The target is a Phage-Barnase-EndoU-ColicinE5/D-RelE like nuclease 3 domain-containing protein, or one domain of it: MLMRPKRIISHEFESIFNGNIILDYDIEQKLNNKHKVYKEDLLDVISDPYLIVMRATQKSPINTSRITSSGIVYEILCESESNRVMFVVGRLFKDGNLFIITAYWANNSLAAFYYQESEALRNE

The starting binder is a 126-residue nanobody: QVQLVESGGGLVQAGGSLRLSCAASGRTFDILSMGWFRQAQGKEREFVATIRVSSGRTYYTNSVKGRFTISRDDATNTVYLQMNSLKPEDTAIYYCAAILEILNPEYFQRILKQYWGQGTQVTVSS

Predicted complex (target, then binder):
């Protein structure tokens, strides 16, 4: 049984996020080649009304455990057009811009977590 | 730059219908998606519906599924929101939104940038 600590802070993210996604060319190339995630897939961050957003934790942050004075790293789960769950890591700056660090298609365990946590939102 | 102009808002009785329009002008060939958000008095802006330009795929928030329909006219770069079976809780300012792809080559970046219209008031009386 997968036990997940409850640290969902989607409202905090939504209060800052302005809808702009910044995608550096080298990160885009890595996403395309390594993860088969394309810029159009990242639109799901904006269009999924049931985003599950968590702040990066000290326990398992990848390259992003440090919160800089200029931004906060979030872990985002969203459902895509292809009925797959996408995992996105991005740095949200105080101006509301989200800089993409990485993104990849969730495995079954992470996808199940998304549907479990988003169930209450889907019921209104 | 893109400009978004909403129209079609107004006052309607519960159970009635309205059709919102949003015309895009300017850099319209860079539009990746168009959609609608709404903001009720004293609340945060919330997602309502979106449509992807390339695929035509639509998304809706749960509270409007089956009642609202988003559609787009490619020739005029206009998106519509057909709102049926309106309820008092649908009362809000409705904002058109568009996401454009902006290349920023001096920083080696692609920006997916969201643009907003000025909003149109929808009021549903009981």
């Amino acid at each position: 049984m997968l036990m997940r600590p409850k640290r969902i802070i989607s409202h905090e993210f939504e209060s800052i996020f302005n809808g702009n996604i910044i995608l550096d060319y080298d990160i885009e190339q890595k996403l395309n080649n390594k993860h088969k995630v394309y810029k159009e897939d990242l639109l799901d961050v904006i269009s999924d009304p049931y985003l599950i957003v968590m702040r990066a934790t000290q326990k398992s942050p990848i390259n992003t455990s440090r919160i800089t004075s200029s931004g906060i790293v979030y872990e985002i789960l969203c459902e895509s057009e292809s009925n797959r769950v996408m995992f996105v890591v991005g740095r949200l700056f105080k101006d509301g811009n989200l800089f993409i660090i990485t993104a990849y298609w969730a495995n079954n365990s992470l996808a199940a977590f998304y549907y479990q946590e988003s169930e209450a939102l889907r019921n209104e | 730059q893109v400009q978004l102009v909403e129209s079609g808002g107004g006052l309607v009785q519960a159970g009635g219908s309205l059709r919102l329009s949003c015309a895009a002008s300017g850099r319209t060939f860079d539009i990746l998606s168009m959609g609608w958000f709404r903001q009720a008095q004293g609340k945060e802006r919330e997602f309502v519906a979106t449509i992807r330009v390339s695929s035509g795929r639509t998304y809706y928030t749960n509270s409007v599924k089956g009642r609202f329909t988003i559609s787009r006219d490619d020739a005029t770069n206009t998106v519509y929101l057909q709102m049926n079976s309106l309820k008092p809780e649908d009362t809000a300012i409705y904002y058109c939104a568009a996401i454009l792809e902006i290349l920023n080559p001096e920083y080696f970046q692609r920006i997916l940038k969201q643009y907003w219209g000025q909003g149109t008031q929808v009021t549903v009386s009981s």

Residues are numbered sequentially along each chain, not by an antibody scheme. The binder's CDR3 loop runs along target residues Gly19 to Tyr25, pairing backbone to backbone with a strand there. CDR3 and CDR2 share the target helix from Lys39 to Ser47, while CDR2 also reaches target Glu81 and the framework meets target Pro49 and Tyr50. All structures and changes in binding are computed, and none has been checked by experiment. Each mutant is made from, and compared with, the working design, meaning the best one so far.

The first mutant changes leucine 112 to serine in CDR3, and predicted affinity decreases sharply. Leu112 lies against target Ile21, and their backbones share a hydrogen bond. With serine, no reliable bound structure emerges. Serine could still make the backbone bond, so the loss of the hydrophobic side chain is the likely cause.

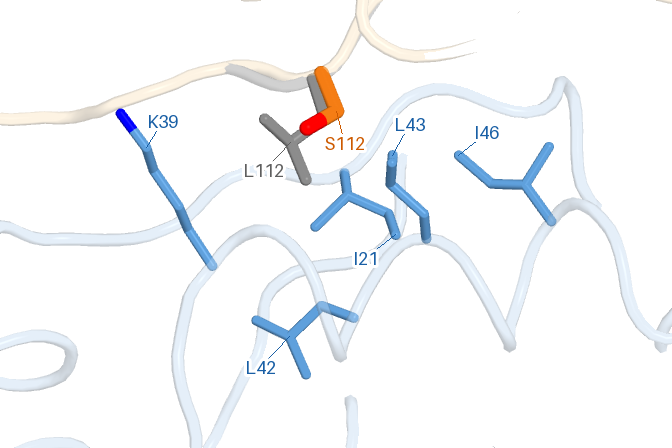
Leucine 112 to serine near target Ile21, Leu42, Leu43 and Ile46, with the old side chain gray, the new one orange and target residues blue. These views use one predicted model apiece and draw its polar contacts as dashes; only those that persist from model to model count as bonds in the text.

Changing leucine 112 to proline also sends computed binding far down. Again the binder cannot be placed with confidence. Proline lacks both leucine's reach and a backbone NH, so it may spoil packing and strand pairing at target Ile21 together. Leu112 stays.

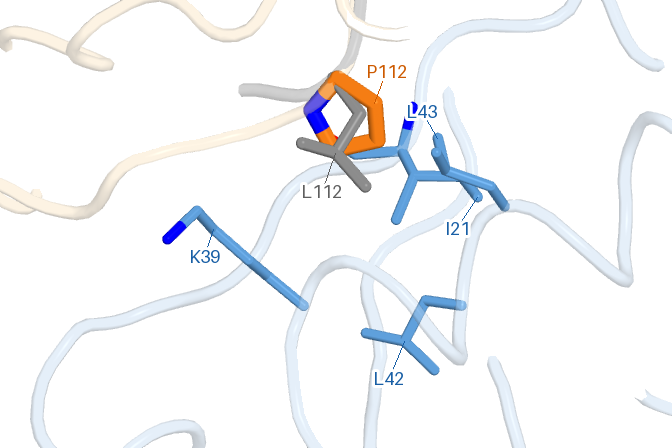
Leucine 112 to proline, overlaid on the working design's pose, with target Ile21, Lys39, Leu42 and Leu43.

Leucine 103 to valine, in CDR3, leaves predicted affinity about the same. Either side chain only grazes target Tyr25. A hydrogen bond from binder Arg52 to target Ser47 disappears at no evident cost, and the substitution is not kept.

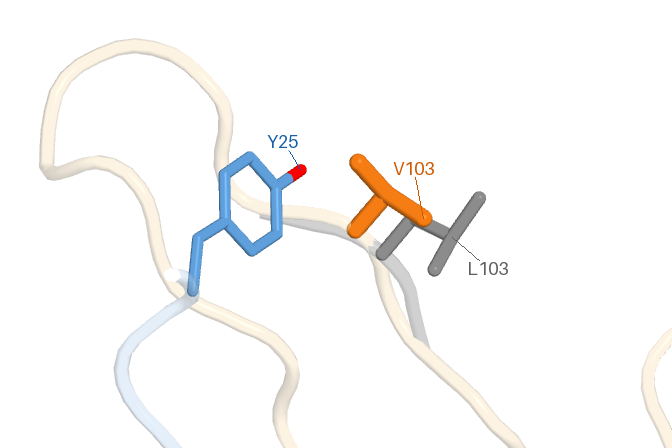
Leucine 103 to valine beside target Tyr25.

For isoleucine 99 to valine, in CDR3, the predicted effect is positive. Isoleucine rests on target Leu43 and Ile46, whereas valine, one carbon smaller, retains only Leu43. Binder Leu32, Arg57 and Asn62 also lose contacts. The smaller residue may fit the helix more comfortably, but the contacts do not explain the gain. Val99 enters the working design.

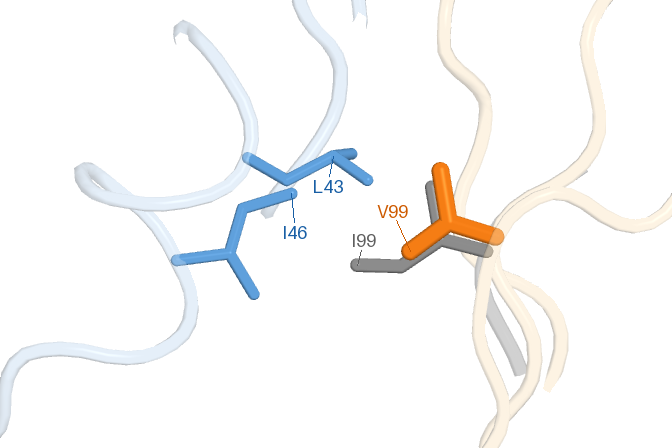
Isoleucine 99 to valine facing target Leu43 and Ile46.

Proline 105 to asparagine and isoleucine 111 to methionine, made together in CDR3, leave computed binding level. Pro105 hardly reaches target Tyr25, while asparagine lies against it and forms a hydrogen bond. Methionine covers target Ile22 as isoleucine does, and binder Arg110 loses its packing against target Glu28. An added hydrogen bond is thus no guarantee of a gain, and neither substitution is kept.

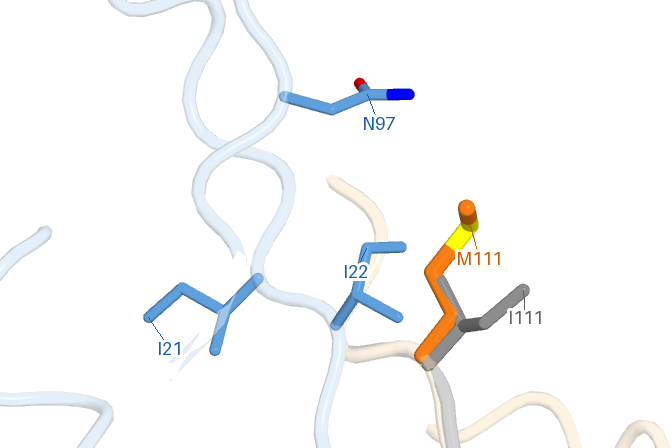
Isoleucine 111 to methionine with target Ile21, Ile22 and Asn97.

Arginine 52 to tyrosine, in CDR2, has a strongly negative predicted effect. Arginine forms a salt bridge with target Asp44, lies against target Leu43, and hydrogen-bonds to the target's Ser47 and Glu40 backbone. The mutant yields no dependable pose. A rigid, neutral ring probably cannot replace a flexible, positive hydrogen-bond donor on this acidic surface, so Arg52 remains.

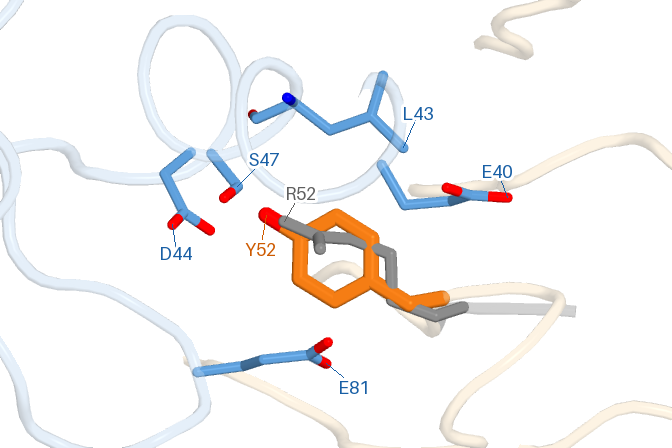
Arginine 52 to tyrosine, overlaid on the working design's pose, with target Glu40, Leu43, Asp44, Ser47 and Glu81.

With glutamine 114 to leucine, in CDR3, predicted affinity increases. Both residues touch target Gly19 and bond through their backbone to target Asn20, and binder Val99 now reaches target Ile46. A nonpolar side chain plausibly suits this edge of the helix's hydrophobic patch better than an amide. Leu114 is carried forward.

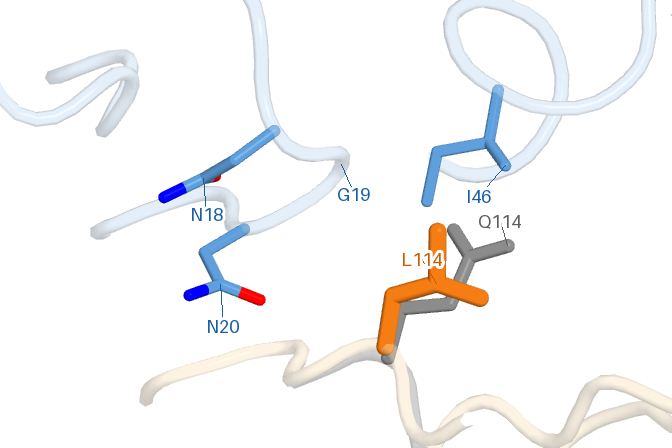
Glutamine 114 to leucine among target Asn18, Gly19, Asn20 and Ile46.

Next door, lysine 113 to histidine has a neutral predicted effect. Histidine settles against target Asn20, which lysine merely brushes, but closer contact with this polar residue seems to be worth little. Lys113 stays.

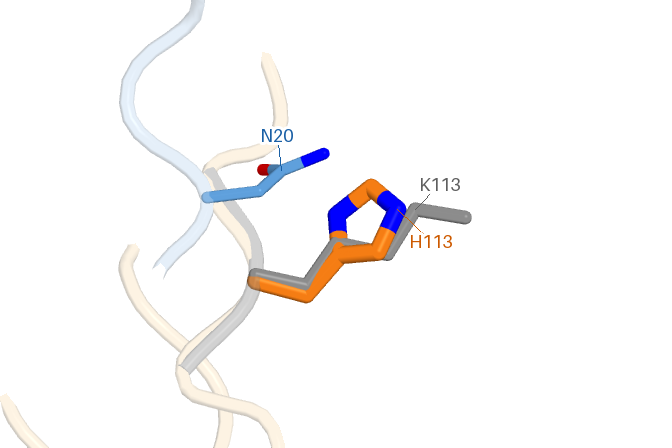
Lysine 113 to histidine beside target Asn20.

Computed binding holds steady for glutamine 109 to arginine in CDR3. Both pack against target Ile22 and Asp24, and the hydrogen bond to Asp24 becomes a salt bridge. However, the residue's backbone bond to target Tyr25 is lost, as is the bond from binder Tyr59 to the backbone of target Glu81. Gains and losses may cancel, and Gln109 is retained.

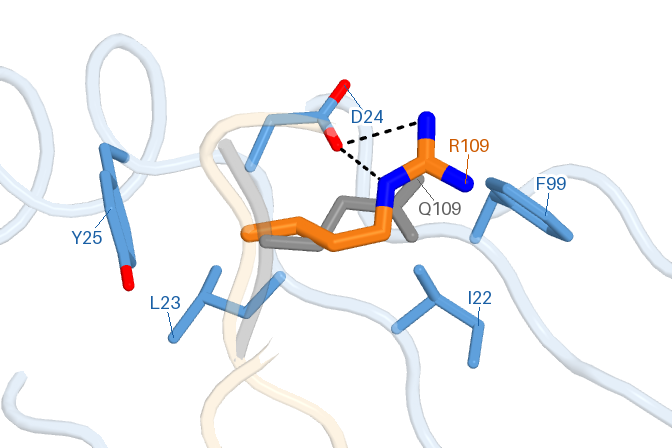
Glutamine 109 to arginine with target Ile22, Asp24, Tyr25 and Phe99.

When arginine 57 to tyrosine in CDR2 is combined with phenylalanine 108 to arginine in CDR3, computed binding goes up. Tyr57 gives up a salt bridge with target Glu81 but still leans on it, and binder Tyr59 leaves Glu81 to hydrogen-bond with target Glu79. Arg108 preserves phenylalanine's packing and backbone pairing with target Tyr25. The visible rearrangement is in CDR2, but neither substitution is tested alone, so the credit belongs to the pair. Both join the working design.

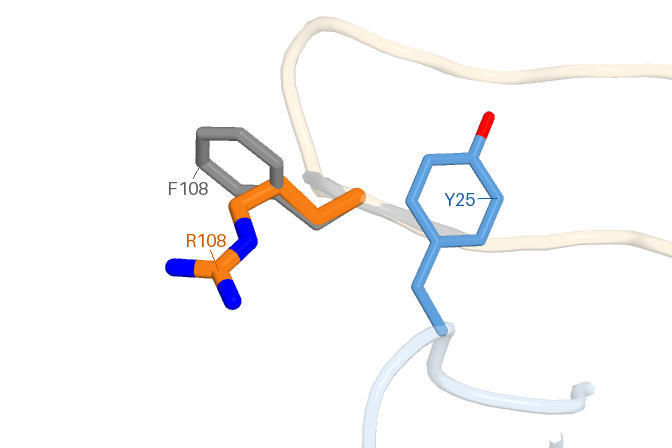
Phenylalanine 108 to arginine against target Tyr25.

Arginine 110 to isoleucine, in CDR3, makes no clear difference to predicted affinity. Arginine forms a salt bridge with target Glu28 but also sits near the positive target Lys39. Isoleucine removes attraction and repulsion alike, which may balance out. It contacts target Tyr25 and Glu28 and keeps the backbone bond to target Leu23. The working design is unchanged.

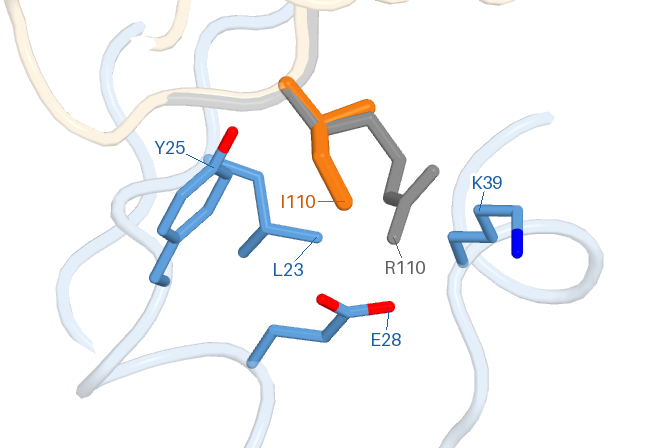
Arginine 110 to isoleucine with target Leu23, Tyr25, Glu28 and Lys39.

The predicted effect of leucine 100 to alanine, in CDR3, is neutral. Neither residue makes lasting contact with the target, which probably explains why trimming is tolerated, although binder Glu101 stops packing against target Lys39. Leu100 stays.

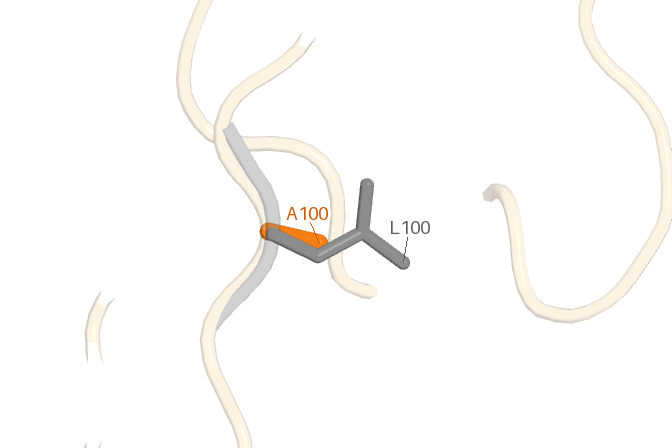
Leucine 100 to alanine, with no target residue near enough to draw.

Arginine 108 to tyrosine leaves computed binding where it is. Packing and backbone pairing with target Tyr25 persist, and binder Tyr59 gains contact with target Pro49. Restoring a ring here offers no evident advantage and is not adopted.

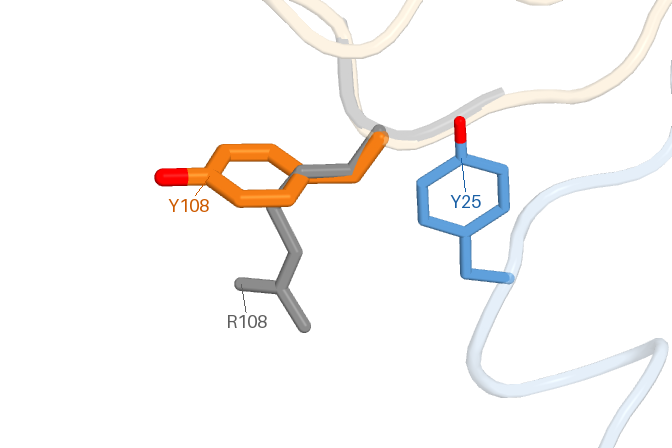
Arginine 108 to tyrosine beside target Tyr25.

With arginine 108 to methionine, predicted affinity is likewise unmoved, and Arg108 remains. Methionine makes the same contacts with target Tyr25. Since charged, aromatic and flexible nonpolar residues fare alike, the backbone bond and some bulk may be all this position needs.

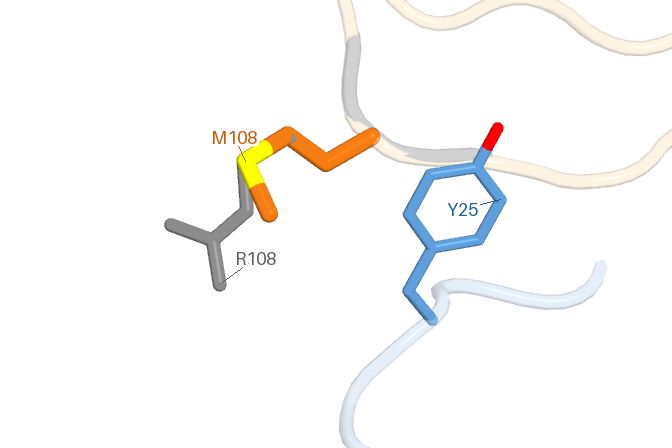
Arginine 108 to methionine beside target Tyr25.

Changing arginine 110 to threonine has no appreciable predicted effect. A hydrogen bond to target Glu28 replaces the salt bridge, the charge near target Lys39 goes, and binder Leu112 gains contact with that lysine. As with isoleucine, the backbone bond to target Leu23 survives, suggesting that it matters more than the side chain. Arg110 is retained.

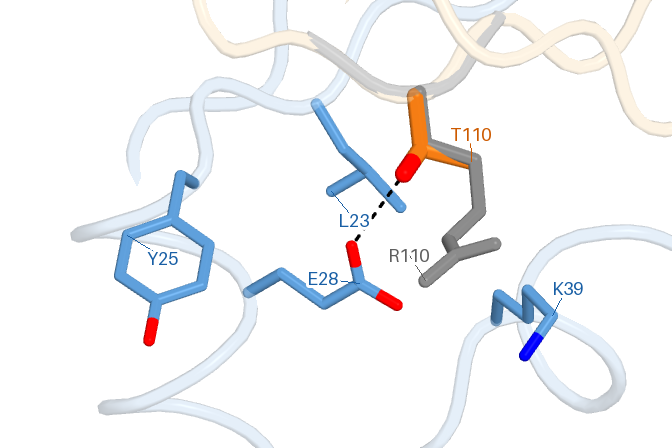
Arginine 110 to threonine with target Leu23, Tyr25, Glu28 and Lys39.

For leucine 103 to isoleucine, computed binding is about the same. Only a glancing contact with target Tyr25 is lost, which agrees with the valine mutant in marking this position as peripheral. Leu103 stays.

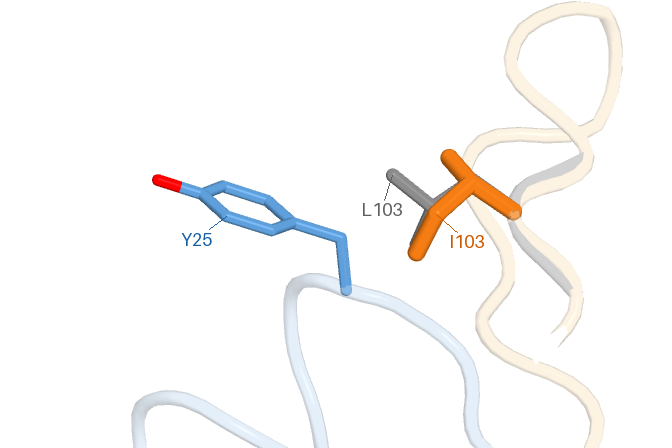
Leucine 103 to isoleucine near target Tyr25.

With valine 99 to isoleucine and glutamine 109 to phenylalanine together, predicted affinity decreases. Ile99 touches target Leu43 and Ile46, as valine now does. Phe109 extends its packing to target Arg66 and Phe99 but loses the hydrogen bond to target Asp24, and binder Arg52 loses contact with target Leu43. Undoing the earlier favorable substitution may be responsible, as may setting a nonpolar ring against aspartate, but the two cannot be separated here. Neither is kept.

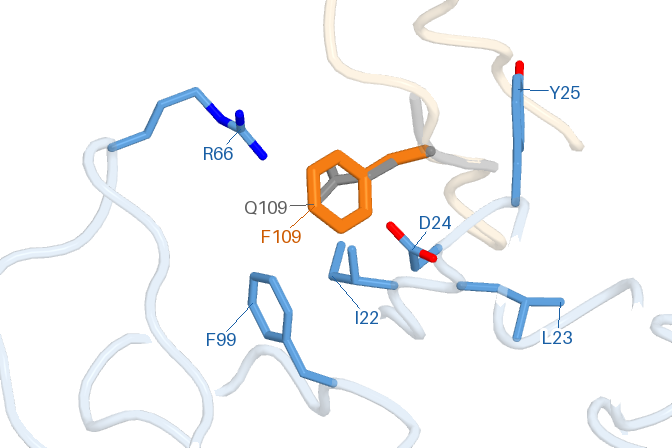
Glutamine 109 to phenylalanine with target Ile22, Asp24, Tyr25, Arg66 and Phe99.

The best design overall carries arginine 57 to tyrosine, isoleucine 99 to valine, phenylalanine 108 to arginine and glutamine 114 to leucine. Its predicted binding is far better than that of the starting binder, and its interface is modelled with confidence.

Its sequence is: QVQLVESGGGLVQAGGSLRLSCAASGRTFDILSMGWFRQAQGKEREFVATIRVSSGYTYYTNSVKGRFTISRDDATNTVYLQMNSLKPEDTAIYYCAAVLEILNPEYRQRILKLYWGQGTQVTVSS

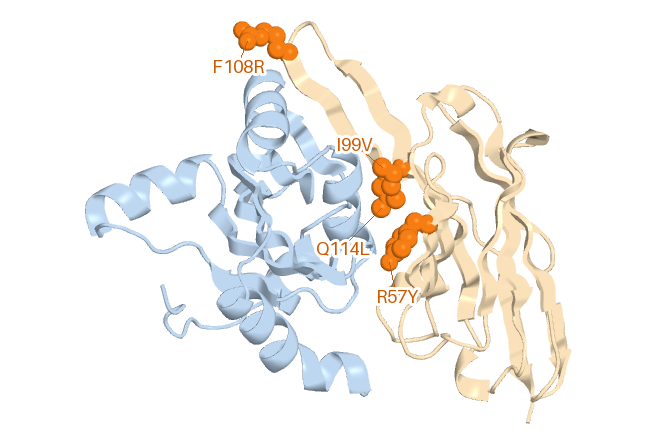
The whole final complex, with the target pale blue, the binder pale orange and the substituted side chains as orange spheres.

Against this target, the predictions favor a CDR3 whose backbone at positions 108, 110 and 112 pairs with target Tyr25, Leu23 and Ile21. Two binder side chains appear to carry the interface: hydrophobic Leu112 against target Ile21, and positive Arg52, which in the final model bridges target Asp44 and Glu81. Around target Leu43 and Ile46, they favor a compact valine at binder position 99 and a nonpolar leucine at 114. Binder Tyr57 and Arg108 are favored as a pair, and a polar partner for target Asp24 looks the safer choice at 109.

Binder positions 108 and 110 accept varied side chains, and the substitutions tried at 100, 103, 105, 111 and 113 offer little, even where they add contacts. The predictions argue most strongly against serine or proline at 112 and tyrosine at 52, and also against combining isoleucine at 99 with phenylalanine at 109.